A phenylalanine sits in a loop of the target, a putative effector protein from Ceratobasidium theobromae, just ahead of a strand that begins with glycine and alanine and continues through a pair of tyrosines. The binder is a nanobody of 115 residues. Every structure and binding effect described here is computed, not measured.

Target sequence: MQLINFLAFVGTSFLALGGVQAAENFRATCKDIKLKSNTVLQASCQKADGKYSSSSLDLNKCIVNNNWKLQCQANGNFGNSCRNCSYQDFGALYCYCDPGSNFASINLDTCIGNNNGQLFCFL

Starting binder: EVQLVESGGGLVQTGDSLRLSCAASGSTFNDNLSAWFRQAPGKQRELVARVDSDDNAEYADFAKVRFTISRDTAKQTVYLQMSSLRPEDTAVYYCAVIRGPDFYWGQGTQVTVSS

Co-folded model of the target and the binder:
């Protein structure tokens, strides 16, 4: 059961209380999400005070390529074998990965969190 | 554990319509985001359309007018209705589901549009 899924959540004071700590699901509290330089996630993420700050995270610190299966793993260095990566607004990262330049994908929302305005690897 | 099977592809002519189906086991489509992607020869796979568990749909620019994504949770099937097909729509079409950390993909169904 999701506490936040009742329609009246736009009642605001709950959101103003803090939206600061999504341990995972960075998309719940971050906006303007984009991928740069093949491996660097950038976003504007909400802090405890409700204001947004710019944050960047090198996804090599969070993701491994295991035979075309992208998985959450500390210092997995997926960028050593994956290229032409793209990010989609619903949290999908997909790339073409060695061997053979095959398609690989992962839902980033399960690997990435927001800690007081800073993207981090949720592992 | 999630298995997706696409069907409905084939050879059609410019201007034709075609409906693709993606069937899954269990209750796969009830709570998960579903999407159609396509991949033309020599090109990267690209998003065509997606639909969430609340039936909110989004489309790539090339698809907005001509294609419709829909779900039938009773049949555990996601559809892509394609109309006014063009040779540029020739591709393998893939169904995808996002569940937890993973994407699940079907095997693809070929759509070929002749002029």
């Amino acid at each position: 059961m999701q506490l936040i899924n009742f329609l009246a959540f736009v009642g605001t004071s709950f959101l103003a209380l803090g939206g600061v700590q999504a341990a995972e699901n960075f998309r719940a509290t971050c906006k303007d999400i984009k991928l740069k330089s093949n491996t660097v996630l950038q976003a504007s993420c909400q802090k405890a005070d409700g204001k947004y700050s710019s944050s960047s995270l090198d996804l090599n610190k969070c993701i491994v390529n295991n035979n075309w299966k992208l998985q959450c793993q500390a210092n997995g260095n997926f960028g050593n074998s994956c290229r032409n990566c793209s990010y989609q607004d619903f949290g999908a990262l997909y790339c073409y990965c060695d061997p053979g330049s095959n398609f690989a994908s992962i839902n980033l929302d399960t690997c990435i969190g927001n800690n007081n305005g800073q993207l981090f690897c949720f592992l | 554990e999630v298995q997706l099977v696409e069907s409905g592809g084939g050879l059609v002519q410019t201007g034709d319509s075609l409906r693709l189906s993606c069937a899954a086991s269990g209750s796969t489509f009830n709570d998960n985001l579903s999407a159609w992607f396509r991949q033309a020869p020599g090109k990267q796979r690209e998003l065509v359309a997606r639909v969430d568990s609340d039936d909110n749909a989004e489309y790539a620019d090339f698809a907005k007018v001509r294609f419709t994504i829909s779900r039938d949770t009773a049949k555990q099937t996601v559809y892509l209705q394609m109309s006014s097909l063009r040779p540029e729509d020739t591709a393998v079409y893939y169904c995808a589901v996002i569940r937890g950390p993973d994407f699940y993909w079907g095997q693809g169904t070929q759509v070929t549009v002749s002029s």

Numbering runs sequentially along each chain, without an antibody scheme, and substitutions are always in the binder. Each mutant is made from the current lead and compared with it. The first lead is the starting binder, which the prediction cannot place confidently on the target.

## Mutant 1: F103Y

It would seem that F103Y leaves predicted affinity for the target lower. The substitution adds a hydroxyl to an aromatic ring in CDR3. Neither version has a reliable pose, so no contact explains the drop, and the starting binder stays the lead.

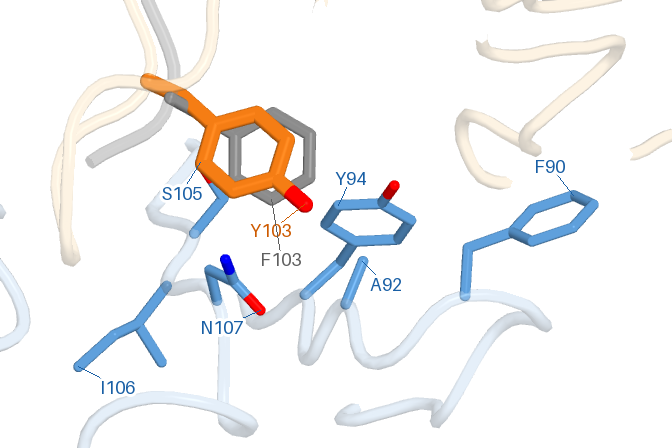
F103Y with target F90, A92, Y94 and S105–N107, showing the old side chain in gray, the new one in orange and target residues in blue. In every panel, a dashed line is a polar contact in that particular model; the discussion ignores those that don't recur across predictions.

## Mutant 2: L33I+I98L+D102N

Model output for L33I+I98L+D102N: impaired binding to the target. Leucine and isoleucine trade places between CDR1 and CDR3, and CDR3 loses a negative charge. These changes are conservative, but the placement stays uncertain and none can be blamed individually. The mutant is dropped.

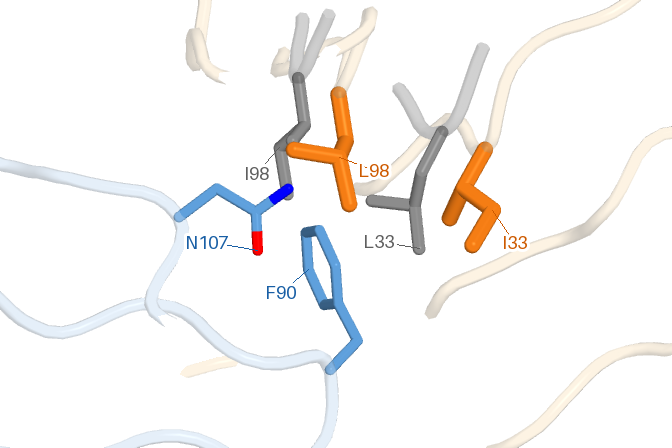
L33I and I98L with target F90 and N107.

## Mutant 3: R50L

The short version for R50L: likely worse binding in the prediction. A long, positively charged side chain in CDR2 becomes a branched hydrocarbon. No dependable interface appears to explain the result, and R50 stays.

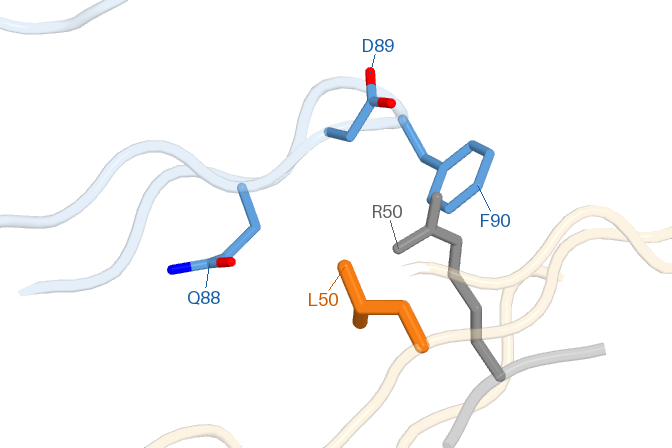
R50L with target Q88, D89 and F90.

## Mutant 4: L33Y+D102P+F103M

The L33Y+D102P+F103M variant's predicted affinity for the target decreases. CDR1 gains an aromatic ring, while CDR3 takes a rigid proline and exchanges its own ring for flexible methionine. The binding position remains unresolved, as does the cause, and none of the three is kept.

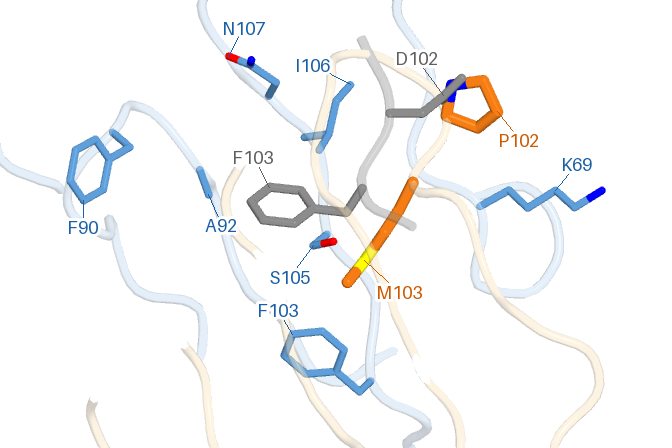
D102P and F103M with target residues including F90, A92, F103 and S105–N107.

## Mutant 5: F103D

In silico, the F103D variant's affinity declines relative to the current lead. Aspartate puts a small, charged group in place of a large hydrophobic one in CDR3. Burying such a charge is generally costly, but without a trustworthy pose we cannot say whether that happens here. The lead is unchanged.

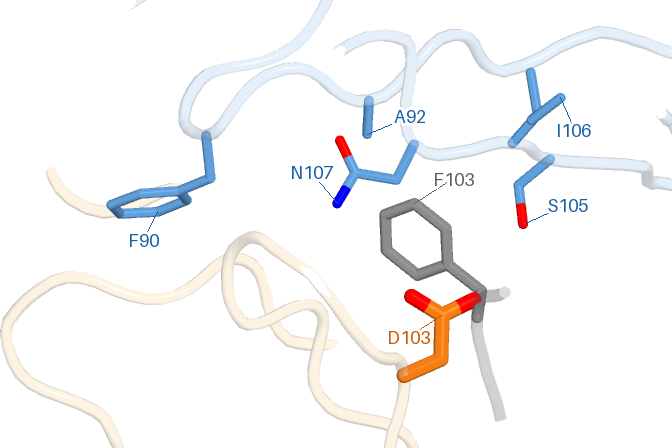
F103D with target F90, A92 and S105–N107.

## Mutant 6: G100P

G100P, when compared with the current lead, produces looser predicted binding. It replaces the most flexible residue with the most constrained, limiting the shapes open to CDR3. There are no reliable contacts to interpret, and glycine stays.

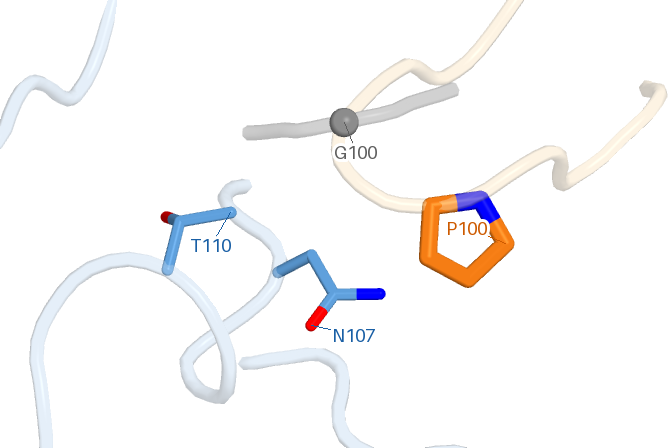
G100P with target N107 and T110.

## Mutant 7: L33Y+R50I+P101L

It would seem that L33Y+R50I+P101L leaves modelled affinity lower. All three CDRs change, gaining a ring in the first, losing a charge in the second and losing a proline in the third. The binder still has no settled placement, so the loss goes unexplained and the set is discarded.

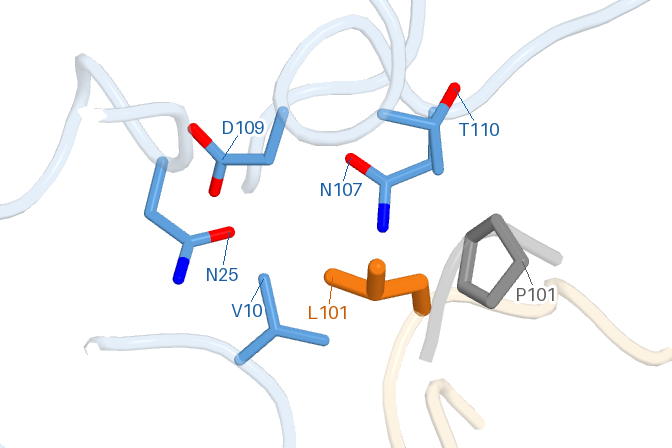
P101L with target V10, N25, N107, D109 and T110, the old binder laid onto the new pose.

## Mutant 8: R50V+G100S+F103I

Model output for R50V+G100S+F103I: impaired binding. Compact, branched hydrocarbons replace the CDR2 arginine and the CDR3 phenylalanine, and serine adds a small polar group to CDR3. The pose is too uncertain to separate their effects, and the starting binder remains the lead.

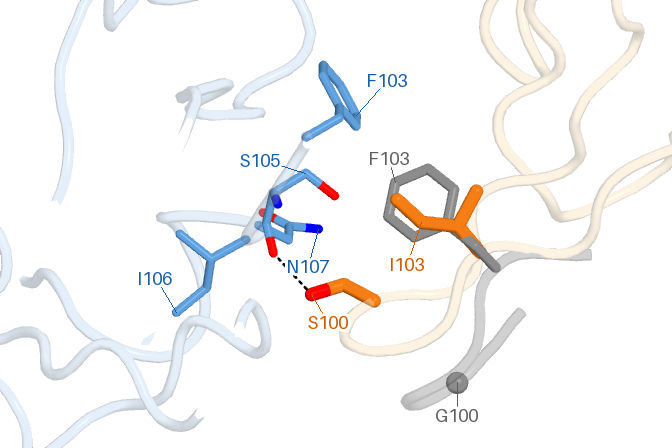
G100S and F103I with target F103 and S105–N107, the old binder superposed on the new pose.

## Mutant 9: P101I

The short version for P101I: likely worse binding, as computed. Isoleucine frees the CDR3 backbone from proline's ring and adds hydrophobic bulk. Again there is no credible interface from which to read a cause, and proline stays.

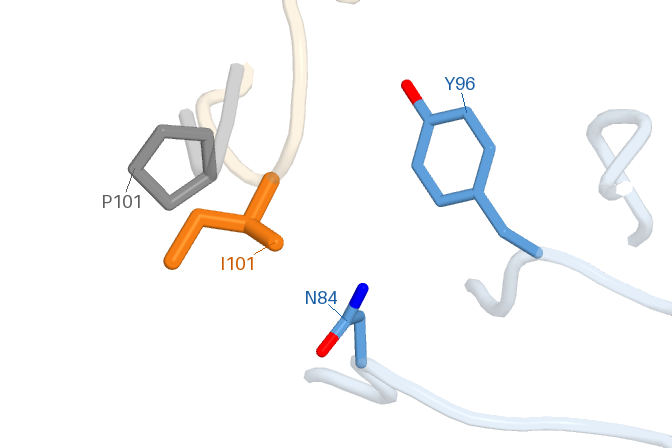
P101I with target N84 and Y96, the old binder laid onto the new pose.

## Mutant 10: R50Y

The R50Y variant's predicted affinity for the target increases. A confident pose now emerges, with the new CDR2 tyrosine resting against target F90. Leucine at this position does not help, so removing the charge seems insufficient. A broad aromatic face is plausibly what suits the target's ring.

Binder L33 and F37 also lie against F90. Binder R45 contacts target F103, binder Q44 hydrogen-bonds to the backbone of target N84, and the backbone of binder G100 hydrogen-bonds to target N107. This mutant becomes the lead.

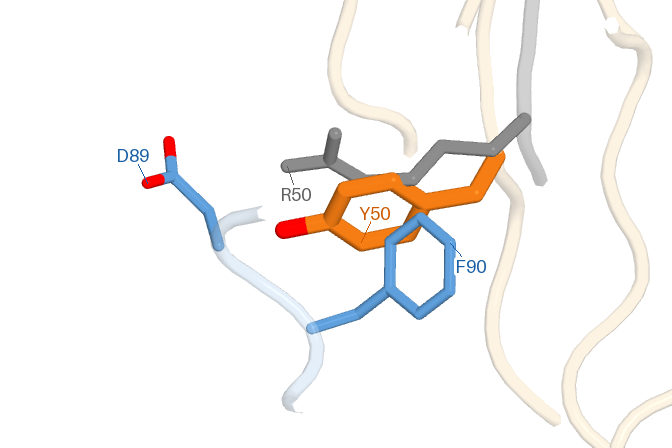
R50Y with target D89 and F90.

## Mutant 11: L33V+A57T+G100L

In silico, the L33V+A57T+G100L variant's affinity improves greatly over the current lead. In CDR1, the smaller V33 keeps leucine's contact with target F90. Position 57 in CDR2 has no steady target contact as either alanine or threonine. In CDR3, L100 trades glycine's backbone hydrogen bond for packing against target F90, G91, A92 and N107. Glycine and alanine have little bulk, so they probably leave room for leucine to settle close to the strand.

The pose shifts too. The backbone of binder P101 now hydrogen-bonds to target S105, and binder F103 gains contacts with target Y94 and target F103. The earlier contacts of binder F37 with target F90, Q44 with target N84 and R45 with target F103 disappear. L100 is a tempting explanation for the gain, but no mutant isolates it. All three substitutions pass into the new lead.

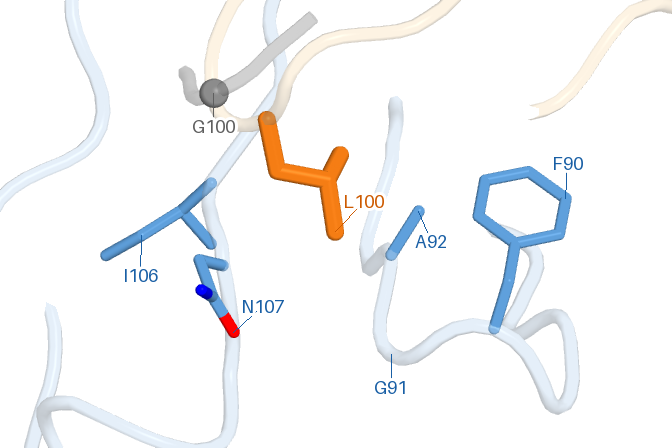
G100L with target F90, G91, A92, I106 and N107, the old binder superposed on the new pose.

## Mutant 12: V33I+Y50R+E58N

V33I+Y50R+E58N, when compared with the current lead, produces much looser predicted binding. The nanobody docks differently, and positions 33 and 50 both leave target F90. Binder I33 lies against target Y96 and F103, and the restored R50 also meets target F103. Position 58 in CDR2 makes no lasting contact before or after. Losing the tyrosine may well be responsible, though the substitutions cannot be separated. The lead stands.

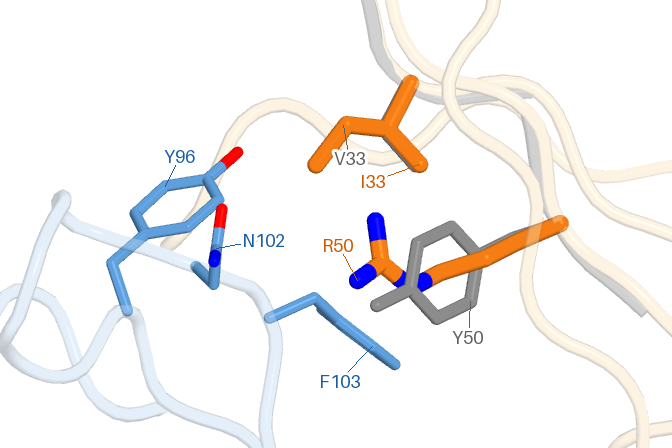
V33I and Y50R with target Y96, N102 and F103, the old binder laid onto the new pose.

## Mutant 13: Y50I

It would seem that Y50I leaves predicted affinity far lower. Isoleucine still touches target F90 and also reaches target Q88, but the damage shows elsewhere. Binder L47 loses target Q88, and binder F103 loses target F90 and Y94. This single substitution suggests that hydrophobic contact at position 50 is not enough, and that tyrosine's shape helps seat neighbouring residues. Y50 is kept.

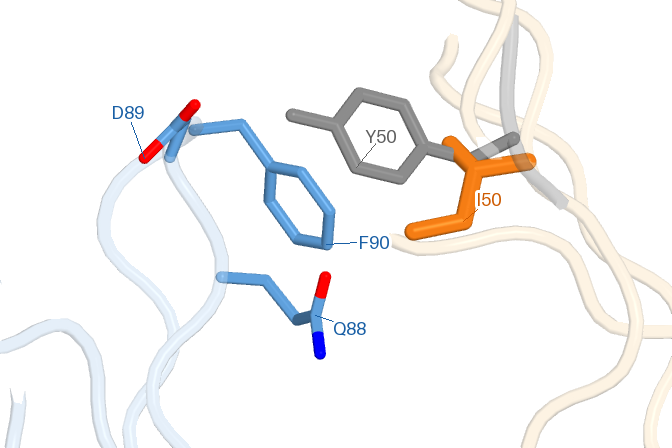
Y50I with target Q88, D89 and F90.

## Mutant 14: Y50N+P101Q+F103G

Model output for Y50N+P101Q+F103G: severely impaired binding. In the lead, Y50 covers target F90, P101 lies against target I106 and hydrogen-bonds to target S105, and binder F103 spans target F90, A92, Y94, F103 and S105. With two polar amides and a glycine in their place, the binder can no longer be positioned with confidence. Losing so much nonpolar surface is a plausible cause, although each substitution's share is unknown. None is kept.

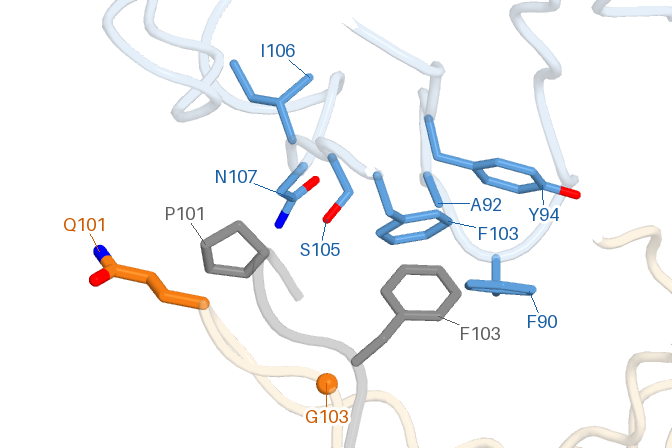
P101Q and F103G with target F90, A92, Y94, F103 and S105–N107, the variant laid onto the earlier design's pose.

## Mutant 15: V33P

The short version for V33P: likely worse binding in the model. Valine packs against target F90, whereas proline makes no consistent target contact, and binder L100 loses F90 as well. Proline's constrained backbone may disturb how CDR1 and CDR3 meet around that ring. Valine stays.

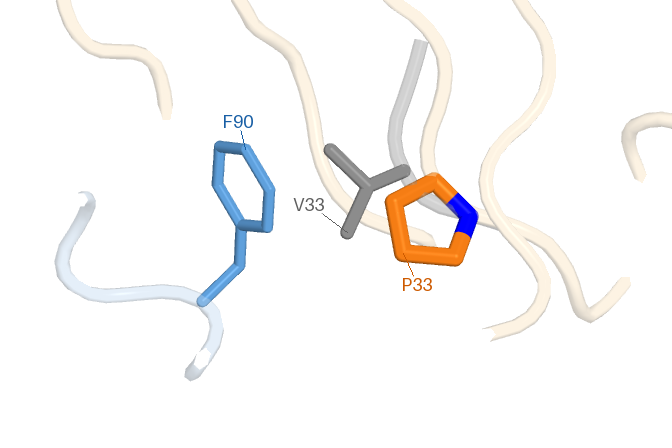
V33P with target F90.

## Mutant 16: I98M

The I98M variant's predicted affinity decreases sharply. In the lead, this CDR3 isoleucine touches only target F90. The longer methionine extends over target F90, G91, A92 and N107, while binder L100 loses F90, G91 and A92. The pose shifts, bringing binder F37 back to target F90 and binder R45 back to target F103, and binder W105 gains a hydrogen bond to target S105.

Methionine appears to compete for the patch that L100 occupies. A residue can gain contacts of its own while the interface as a whole suffers. I98 stays.

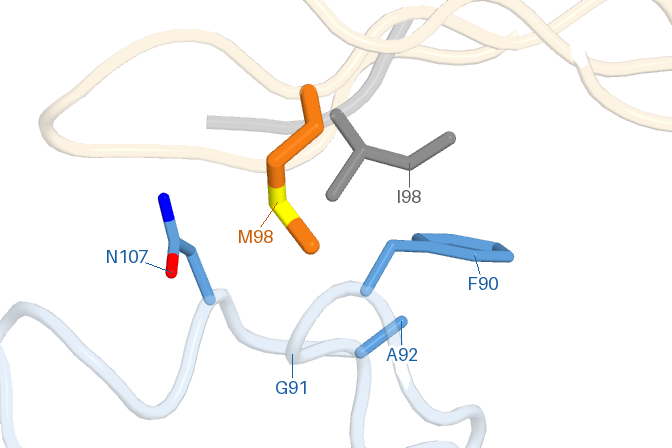
I98M with target F90, G91, A92 and N107, the old binder superposed on the new pose.

## Mutant 17: P101E

In silico, the P101E variant's affinity declines steeply relative to the current lead. Proline's packing on target I106 and its backbone hydrogen bond to target S105 give way to a glutamate that only grazes target T110. The pose moves, with binder F37 and L47 meeting target F90 and binder R45 meeting target F103. Binder L100 again loses target F90, G91 and A92. Proline probably holds CDR3 in a shape that presents its neighbour to the target, and it is retained.

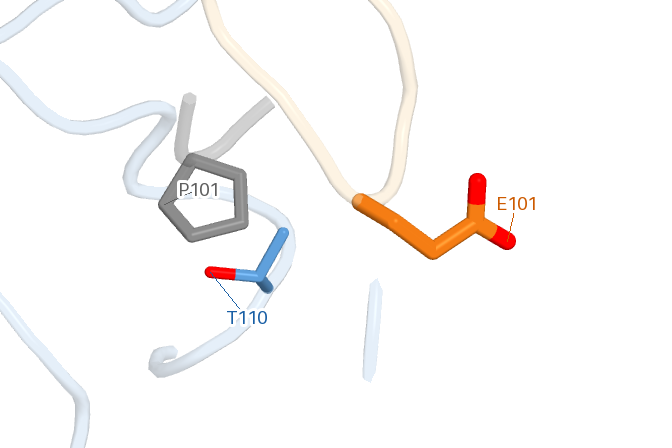
P101E with target T110, the old binder laid onto the new pose.

## The resulting design

The best design overall is mutant 11, which carries L33V+R50Y+A57T+G100L relative to the start. It has a confidently modelled interface and is predicted to bind far better than the starting binder.

Final binder: EVQLVESGGGLVQTGDSLRLSCAASGSTFNDNVSAWFRQAPGKQRELVAYVDSDDNTEYADFAKVRFTISRDTAKQTVYLQMSSLRPEDTAVYYCAVIRLPDFYWGQGTQVTVSS

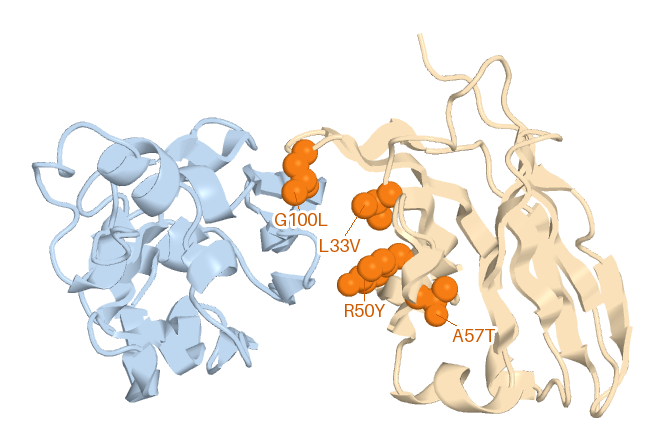
The whole final complex, with the target in pale blue, the binder in pale orange and the side chains that differ from the start as orange spheres.

The predictions favor a binder that surrounds target F90 with nonpolar surface from all three CDRs, here V33, Y50, I98, L100 and F103. Position 50 does best with aromatic tyrosine, position 33 with valine over proline, and position 98 with compact isoleucine over methionine. Leucine at 100 fits over target G91 and A92, though its benefit is seen only alongside L33V and A57T, and T57 has no steady contact.

Along the target's strands, the predictions favor proline at binder position 101, next to target S105 and I106. The ring of binder F103 reaches from target F90 to Y94 and F103, although it is never changed alone in this pose. The framework completes the interface: binder F37 meets target Y94, L47 meets target Q88, W105 meets target F103, and Q44 and the backbone of R45 engage target Y96.

The changes to avoid, by these predictions, are an aliphatic replacement for Y50, proline at 33, a longer side chain at 98 and glutamate at 101. The last three all pull binder L100 away from target F90, so judge a substitution by what it does to its neighbours as well as by what it touches.